Side-chain swaps in a nanobody against MraZ

The target is the transcriptional regulator MraZ from Actinomycetota.

Target sequence: MFLGTYTPKLDDKGRLTLPAKFRDALAGGLMVTKSQDHSLAVYPRDEFEKLARRASQASRSNPEARAFLRSLAAATDEQHPDAQGRITLSADHRRYANLSKDCVVIGSVDYLEIWDAQAWQEYQQAHEENFSAATDETLRDII

Starting nanobody, numbered sequentially along the chain: DVQLQASGGGSVQAGGSLRLSCVASQNISDFISMGWYRQVPGSQRERVALIFGSEIFYAGSVEGRFTISRDNAKNSIYLQMNNLKPEDSAVYYCRAFGREQYWGQGTQVTVSS

Here is the predicted structure of the unmutated complex.
């Protein structure tokens, strides 16, 4: 389970240190892919395989799911963190997310997200302005 | 290097409508976000409407009355402002965020009672 917010920095070689507390969950390998909000998603291998299996099953009868699976596979980079817990973000991924030196890593329960720090601040601000109304309605159905 | 040209302001009576346009000098699909901000003299600039990726956000004071939209083919965003109120009077700025922040020149909106 991935929770919390972390503020690592991207180094000159495009490497980012992932939170040490998540090292065990990512020891079997991880997948970096694009997310819809100009951010990156980092899945443990097993969580990515679950997502891919669901998308693959849906794609047999659903053109939108098929397009999603194709895009997901094309955008995904498999890695193992180095001895210092770092991963190397490809130039394509850094461009897609408009990453500067200052990044934000967010736990999203089953996976991590990587954001440009300024983009994350803007996104949070927009959501905080609407948080109570949207959250109450959404959580009512879940809780 | 990125230029944003805002237009469409003017004077209108309360209850009226205006449509603002903002044209970018480059492909707007490359920006993380684009939006409209407004400023009354002596106050801070406030966000009115924002397109962030695939999501759209509005300030509570304009929700239901204003609609932001995007046309990638014309490198433009728009703000349709309906049921205008005197408190909507301000200079309206378009903004794009990508590698840096980019601001357009303001366009004045004046709503009289």
């Amino acid at each position: 389970m991935f929770l919390g917010t972390y503020t690592p920095k991207l180094d000159d070689k495009g490497r980012l240190t992932l939170p040490a507390k998540f090292r065990d969950a990512l020891a079997g390998g991880l997948m970096v892919t694009k997310s819809q909000d100009h951010s990156l998603a980092v899945y443990p291998r097993d969580e990515f395989e679950k997502l891919a299996r669901r998308a693959s099953q849906a794609s047999r009868s659903n053109p939108e799911a098929r397009a999603f699976l194709r895009s997901l596979a094309a955008a995904t980079d498999e890695q193992h963190p180095d001895a210092q817990g770092r991963i190397t973000l490809s130039a394509d991924h850094r461009r897609y997310a408009n990453l500067s030196k200052d990044c934000v890593v967010i736990g999203s329960v089953d996976y991590l997200e990587i954001w440009d720090a300024q983009a994350w601040q803007e996104y949070q601000q927009a959501h905080e302005e609407n948080f109570s109304a949207a959250t109450d309605e959404t959580l009512r159905d879940i809780i | 290097d990125v230029q944003l040209q805002a237009s469409g302001g003017g004077s209108v009576q309360a209850g009226g409508s205006l449509r603002l346009s903002c044209v970018a000098s480059q492909n707007i699909s490359d920006f993380i976000s684009m939006g409209w901000y407004r400023q009354v003299p002596g106050s801070q600039r406030e966000r009115v409407a924002l397109i962030f990726g695939s999501e759209i956000f509005y300030a509570g004071s304009v929700e239901g009355r204003f609609t932001i939209s995007r046309d990638n083919a014309k490198n433009s965003i728009y703000l349709q402002m309906n049921n205008l109120k005197p408190e909507d009077s301000a200079v309206y700025y378009c903004r794009a965020f990508g590698r840096e922040q980019y601001w357009g020149q303001g366009t004045q909106v004046t709503v009289s009672s």

All structures here, and all verdicts on whether binding rises, falls or holds, are computed rather than measured.

1. The mutant with S33→W in CDR1 and R95→H in CDR3 scores below the starting design, which remains the incumbent. Both original residues engage E122 on a target helix, serine through a hydrogen bond and arginine through a salt bridge. The mutant cannot be placed reliably. A short, mostly neutral histidine may fail to replace arginine, or tryptophan may crowd the site.

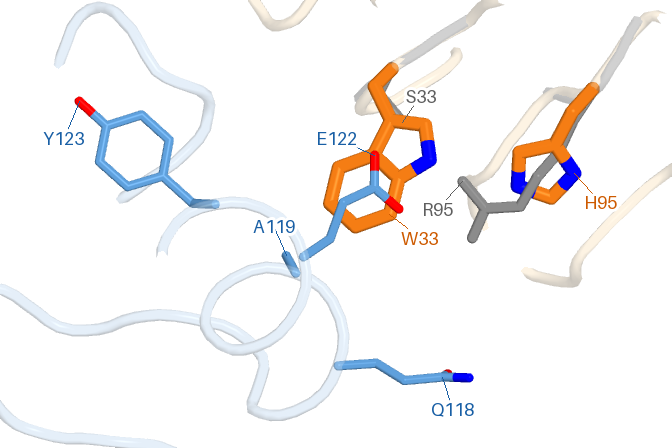
S33→W and R95→H overlaid on the earlier pose near target Q118, A119, E122 and Y123, with old side chains gray, new ones orange and target residues blue. Dashes in these pictures mark polar contacts in a single prediction; some don't hold up in repeat predictions, and the text doesn't count them.

2. Together, D30→N in CDR1 and F52→W in CDR2 are predicted to be advantageous, and both carry forward. Position 30 makes no consistent contact in either form. Tryptophan keeps phenylalanine's packing against target W115, A119, E122 and Y123, and also reaches target D37, hydrogen-bonding to its backbone. The larger ring and its NH donor plausibly explain the gain, although this swap is not tested alone. Binder S33 loses its bond to target E122.

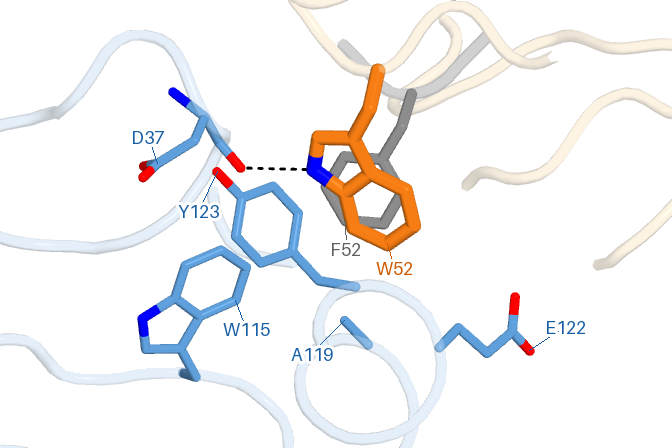
F52→W among target D37, W115, A119, E122 and Y123.

3. With F57→L in CDR2 and R99→Y in CDR3, the design scores far below the incumbent. Binder F57 lies against target Y123, A126, H127 and N130, while binder R99 sits near a like charge, the target's R95. Removing that repulsion might seem helpful, but no dependable pose emerges to show what either replacement does.

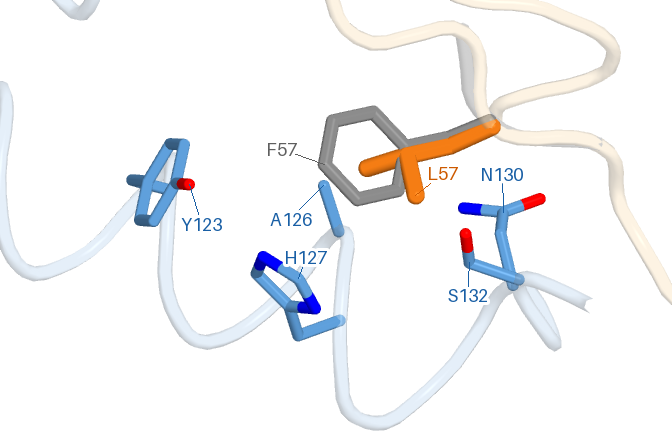
F57→L overlaid on the earlier pose beside target Y123, A126, H127 and N130.

4. On its own, F57→L is predicted to be tolerated, and the incumbent stays. The smaller leucine still meets target A126 and H127 but gives up Y123 and N130, while binder E55 gains a hydrogen bond to target H127. The previous drop therefore probably reflects R99→Y, alone or in combination.

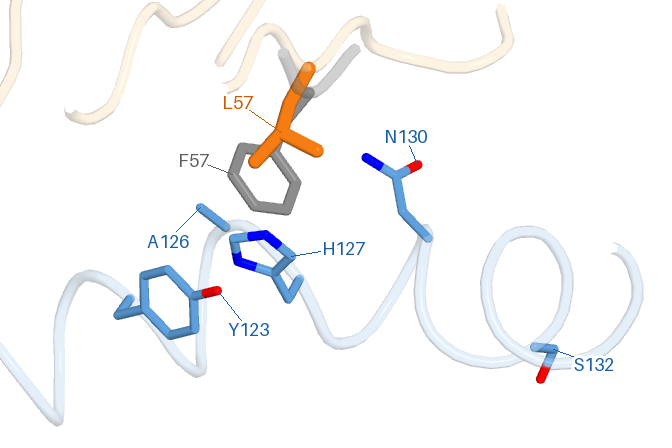
F57→L beside target Y123, A126, H127 and N130.

5. Pairing E55→K in CDR2 with R95→D is predicted to be severely damaging. Binder E55 rests against target Y123 and hydrogen-bonds to it, and binder R95 pairs with target E122. Reversing both charges leaves the binding mode uncertain. Aspartate would be expected to repel the target glutamate, though the lysine may also contribute.

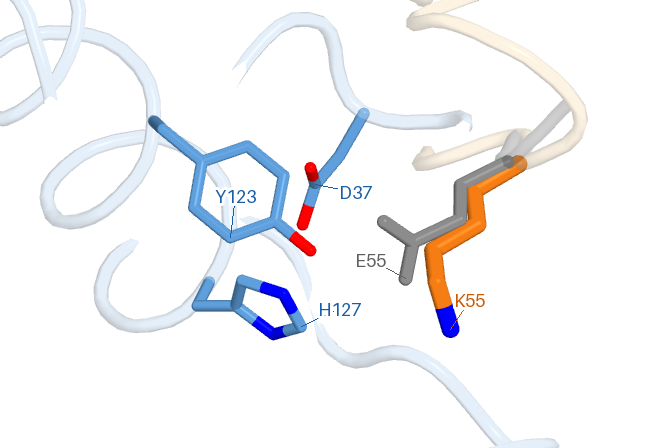
E55→K overlaid on the earlier pose near target D37, Y123 and H127.

6. The single swap R95→K scores about level with the incumbent and is not retained. Lysine preserves the salt bridge to target E122, which also gains a hydrogen bond from binder Q101. Positive charge appears to matter more here than arginine's particular shape.

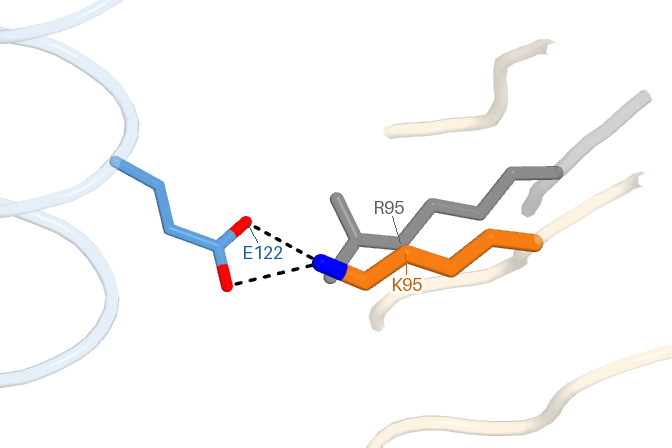
R95→K with target E122.

7. In CDR1, I32→T scores above the incumbent and is adopted. Isoleucine lies against target loop residues H38 and N98. Threonine keeps the first contact and hydrogen-bonds to the second. The backbones of binder N30 and F31 now bond to target N98 and H38, respectively, although binder G98 loses its backbone bond to target N98. A smaller, polar residue seems to let CDR1 settle against this polar surface.

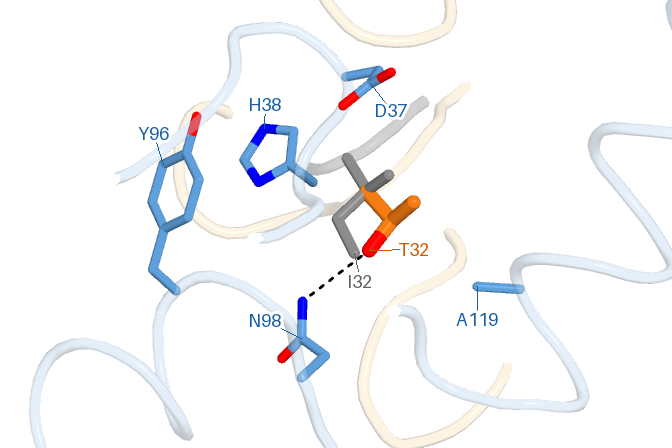
I32→T near target D37, H38, Y96, N98 and A119.

8. The mutant combining F57→Y with F97→H in CDR3 scores far below the incumbent. Tyrosine adds a hydrogen bond to target H127 but leaves N130. Histidine bonds to target D116 and stays against Q118 and A119, but leaves E122. Meanwhile, binder E55 loses its hold on target Y123. New hydrogen bonds may not repay lost packing and the cost of stripping water from polar groups, though the contacts do not clearly explain so large a fall.

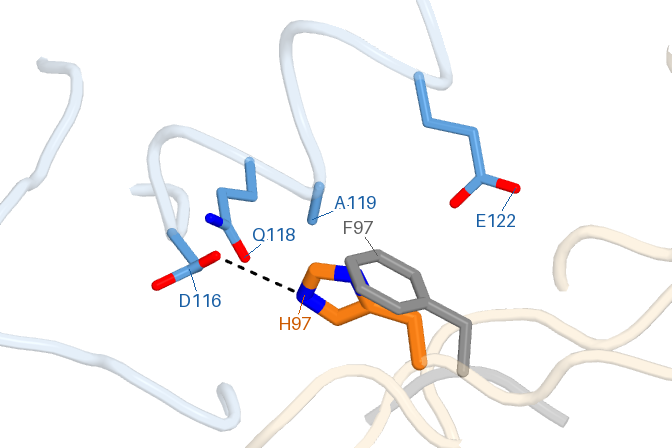
F97→H beside target D116, Q118, A119 and E122.

9. For F31→W in CDR1, the prediction is severe damage. Binder F31 bonds to target H38 through its backbone, which tryptophan could in principle also do, yet the mutant has no reliable placement. The contacts leave this unexplained, though a bulkier ring might distort the loop.

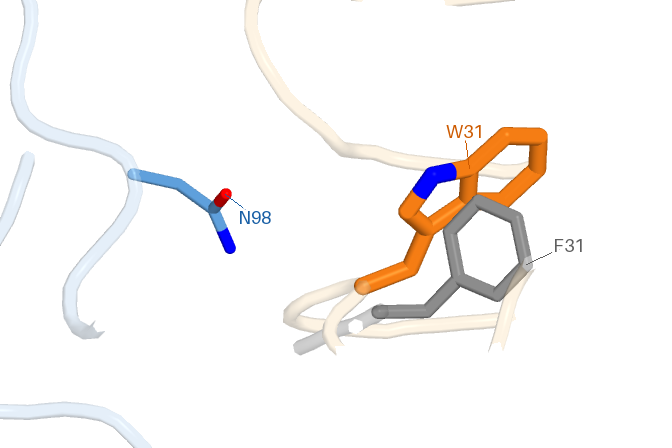
F31→W near target N98.

10. Introducing L50→E in CDR2 gives a design that scores far below the incumbent. Leucine only grazes target A126, and the mutant's pose is unresolved. Glutamate may be poorly hydrated here, or repelled by a target helix that already carries E122 and E129.

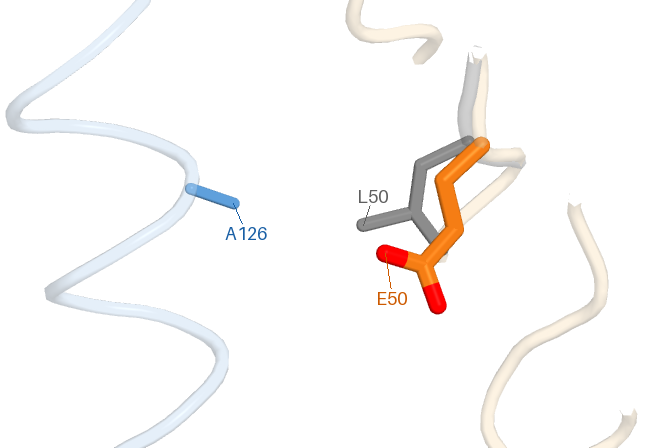
L50→E overlaid on the earlier pose near target A126.

11. The swaps F31→V and, in CDR3, G98→K are jointly predicted to be damaging. Lysine rests against target N98, which glycine scarcely reached. However, position 31 loses its backbone bond to target H38, and binder T32 no longer lies against that histidine. The loosening of CDR1 may outweigh the added CDR3 contact.

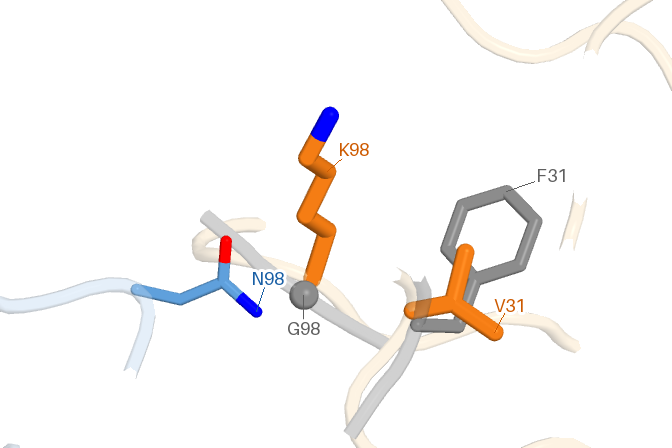
F31→V and G98→K around target N98.

12. A mutant carrying W52→E and G98→S scores far below the incumbent and cannot be positioned with confidence. Binder G98 makes only marginal contact, whereas W52 spans the target from loop residue D37 to helical Y123. Replacing that broad ring with a negative charge near target D37 and E122 is the likelier cause, though the swaps are not separated.

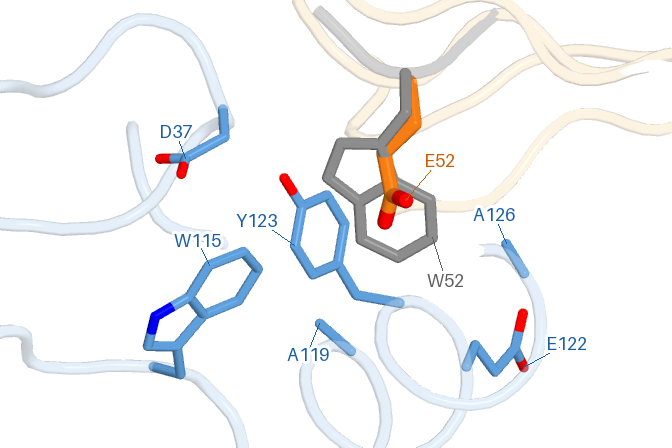
W52→E overlaid on the earlier pose among target D37, W115, A119, E122 and Y123.

13. Combining S54→I in CDR2 with F97→L is predicted to be advantageous, and this mutant becomes the incumbent. Position 54 only brushes target Q36 before and after. Leucine keeps contact with target A119 while giving up Q118 and E122, and framework R47 of the binder stops resting on target A126. These contacts do not account for the gain, and neither swap can be credited alone.

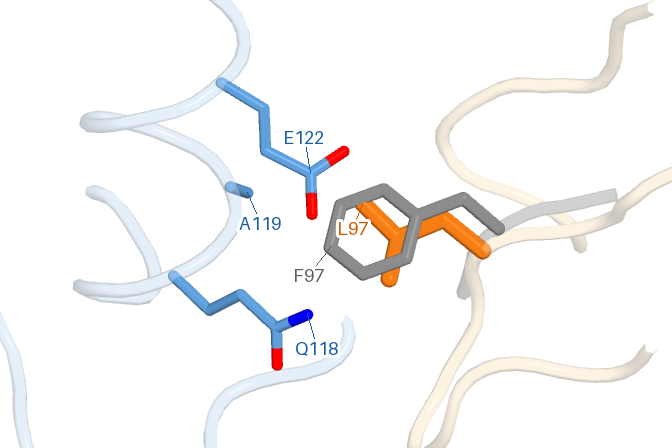
F97→L beside target Q118, A119 and E122.

14. When T32→L accompanies G53→L in CDR2, the design scores far below the incumbent. Binder T32 engages target H38 and N98, and binder G53 skims target Q36 and H38. No trustworthy pose results. Leucine lacks threonine's hydroxyl, and extra bulk at either position could crowd the target loops.

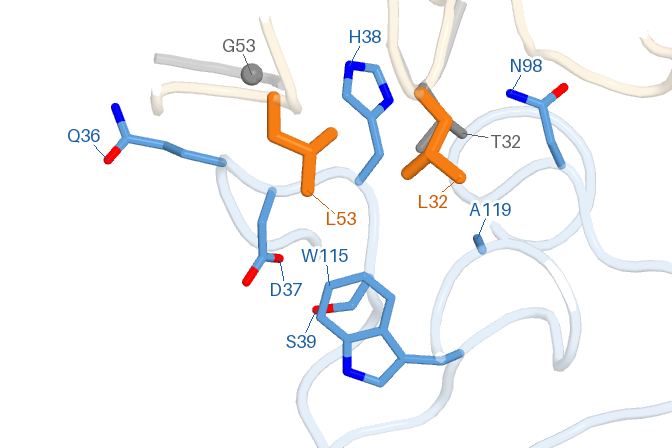
T32→L and G53→L overlaid on the earlier pose near target Q36, D37, H38 and N98.

15. The swap I54→N is predicted to be tolerated, leaving the incumbent in place. Asparagine turns a glancing contact with target Q36 into a hydrogen bond. That bond may bring little because water can satisfy both amides equally well.

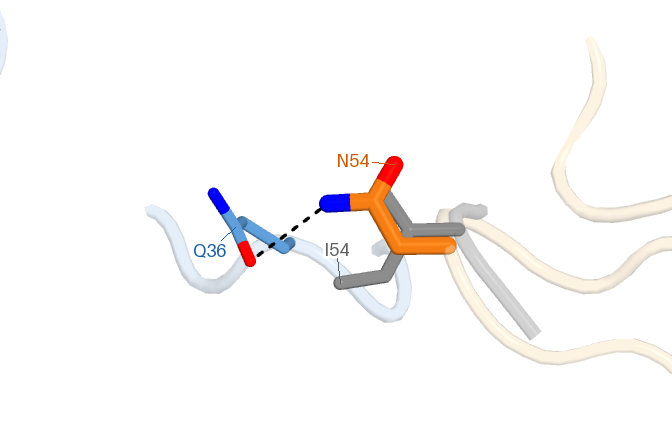
I54→N with target Q36.

16. Joining I54→N to Q101→E in CDR3 yields a mutant that scores about even with the incumbent, and neither swap is kept. Asparagine again bonds to target Q36, while position 101 stays at the fringe of target Q118. Both binder positions appear peripheral.

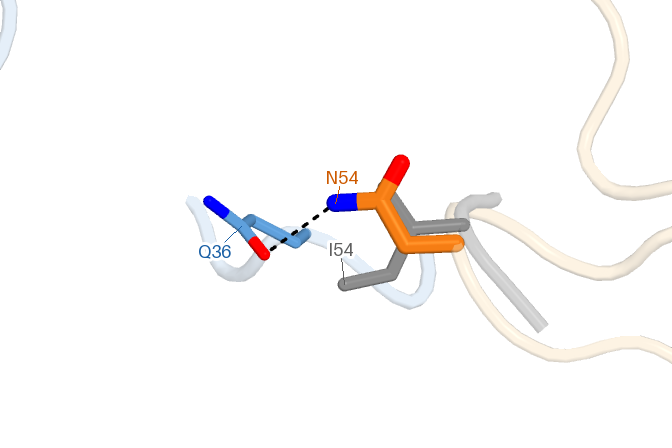
I54→N beside target Q36.

17. The pair S33→A and Q101→E is predicted to be severely damaging, with no well-defined pose. Since E101 is tolerated in the preceding mutant, suspicion falls on alanine or the combination. Binder S33 has no persistent target contact in the incumbent, so any role for its hydroxyl may be indirect, perhaps in shaping CDR1.

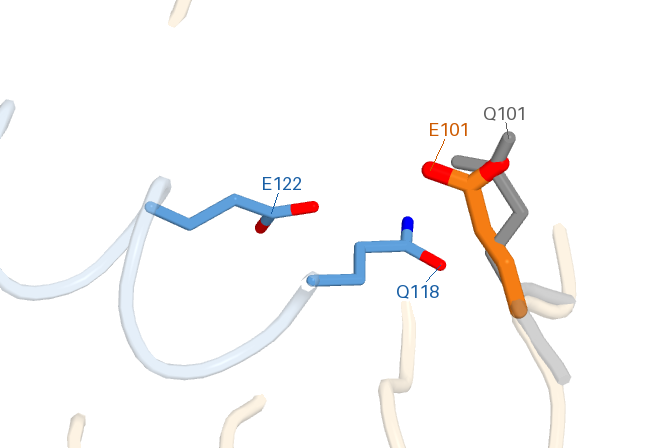
Q101→E overlaid on the earlier pose near target Q118 and E122.

The best design overall is mutant 13, which carries D30→N, I32→T, F52→W, S54→I and F97→L. It scores far above the start, and its interface is predicted with moderate confidence.

Final sequence: DVQLQASGGGSVQAGGSLRLSCVASQNISNFTSMGWYRQVPGSQRERVALIWGIEIFYAGSVEGRFTISRDNAKNSIYLQMNNLKPEDSAVYYCRALGREQYWGQGTQVTVSS

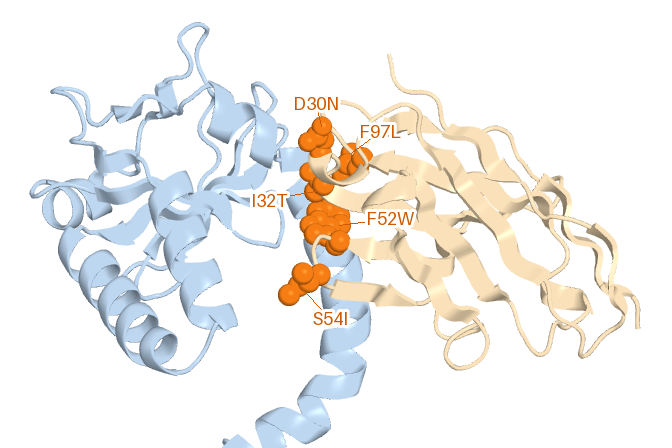
The final complex, with the target pale blue, the binder pale orange and side chains that differ from the start as orange spheres.

Against MraZ, the predictions favor a large aromatic at binder position 52, where tryptophan lies against target W115 and the neighboring helix and bonds to the D37 backbone. They favor positive charge opposite the helix's glutamates: arginine or lysine at 95 for target E122, with the unvaried R47 meeting target E129. Hydrophobic residues suit 57 and 97, facing target A126 and A119, while binder E55 hydrogen-bonds to target Y123 and H127. At 32, small, polar threonine is preferred, accompanied by CDR1 backbone bonds to target H38 and N98.

Binder positions 54 and 101 appear to allow variation. The predictions disfavor tryptophan at 31 and glutamate at 50. Less directly, through paired swaps, they argue against acids at 52 or 95, bulk at 32 or 53, more polar rings at 57 and 97 together, and replacing S33 or R99.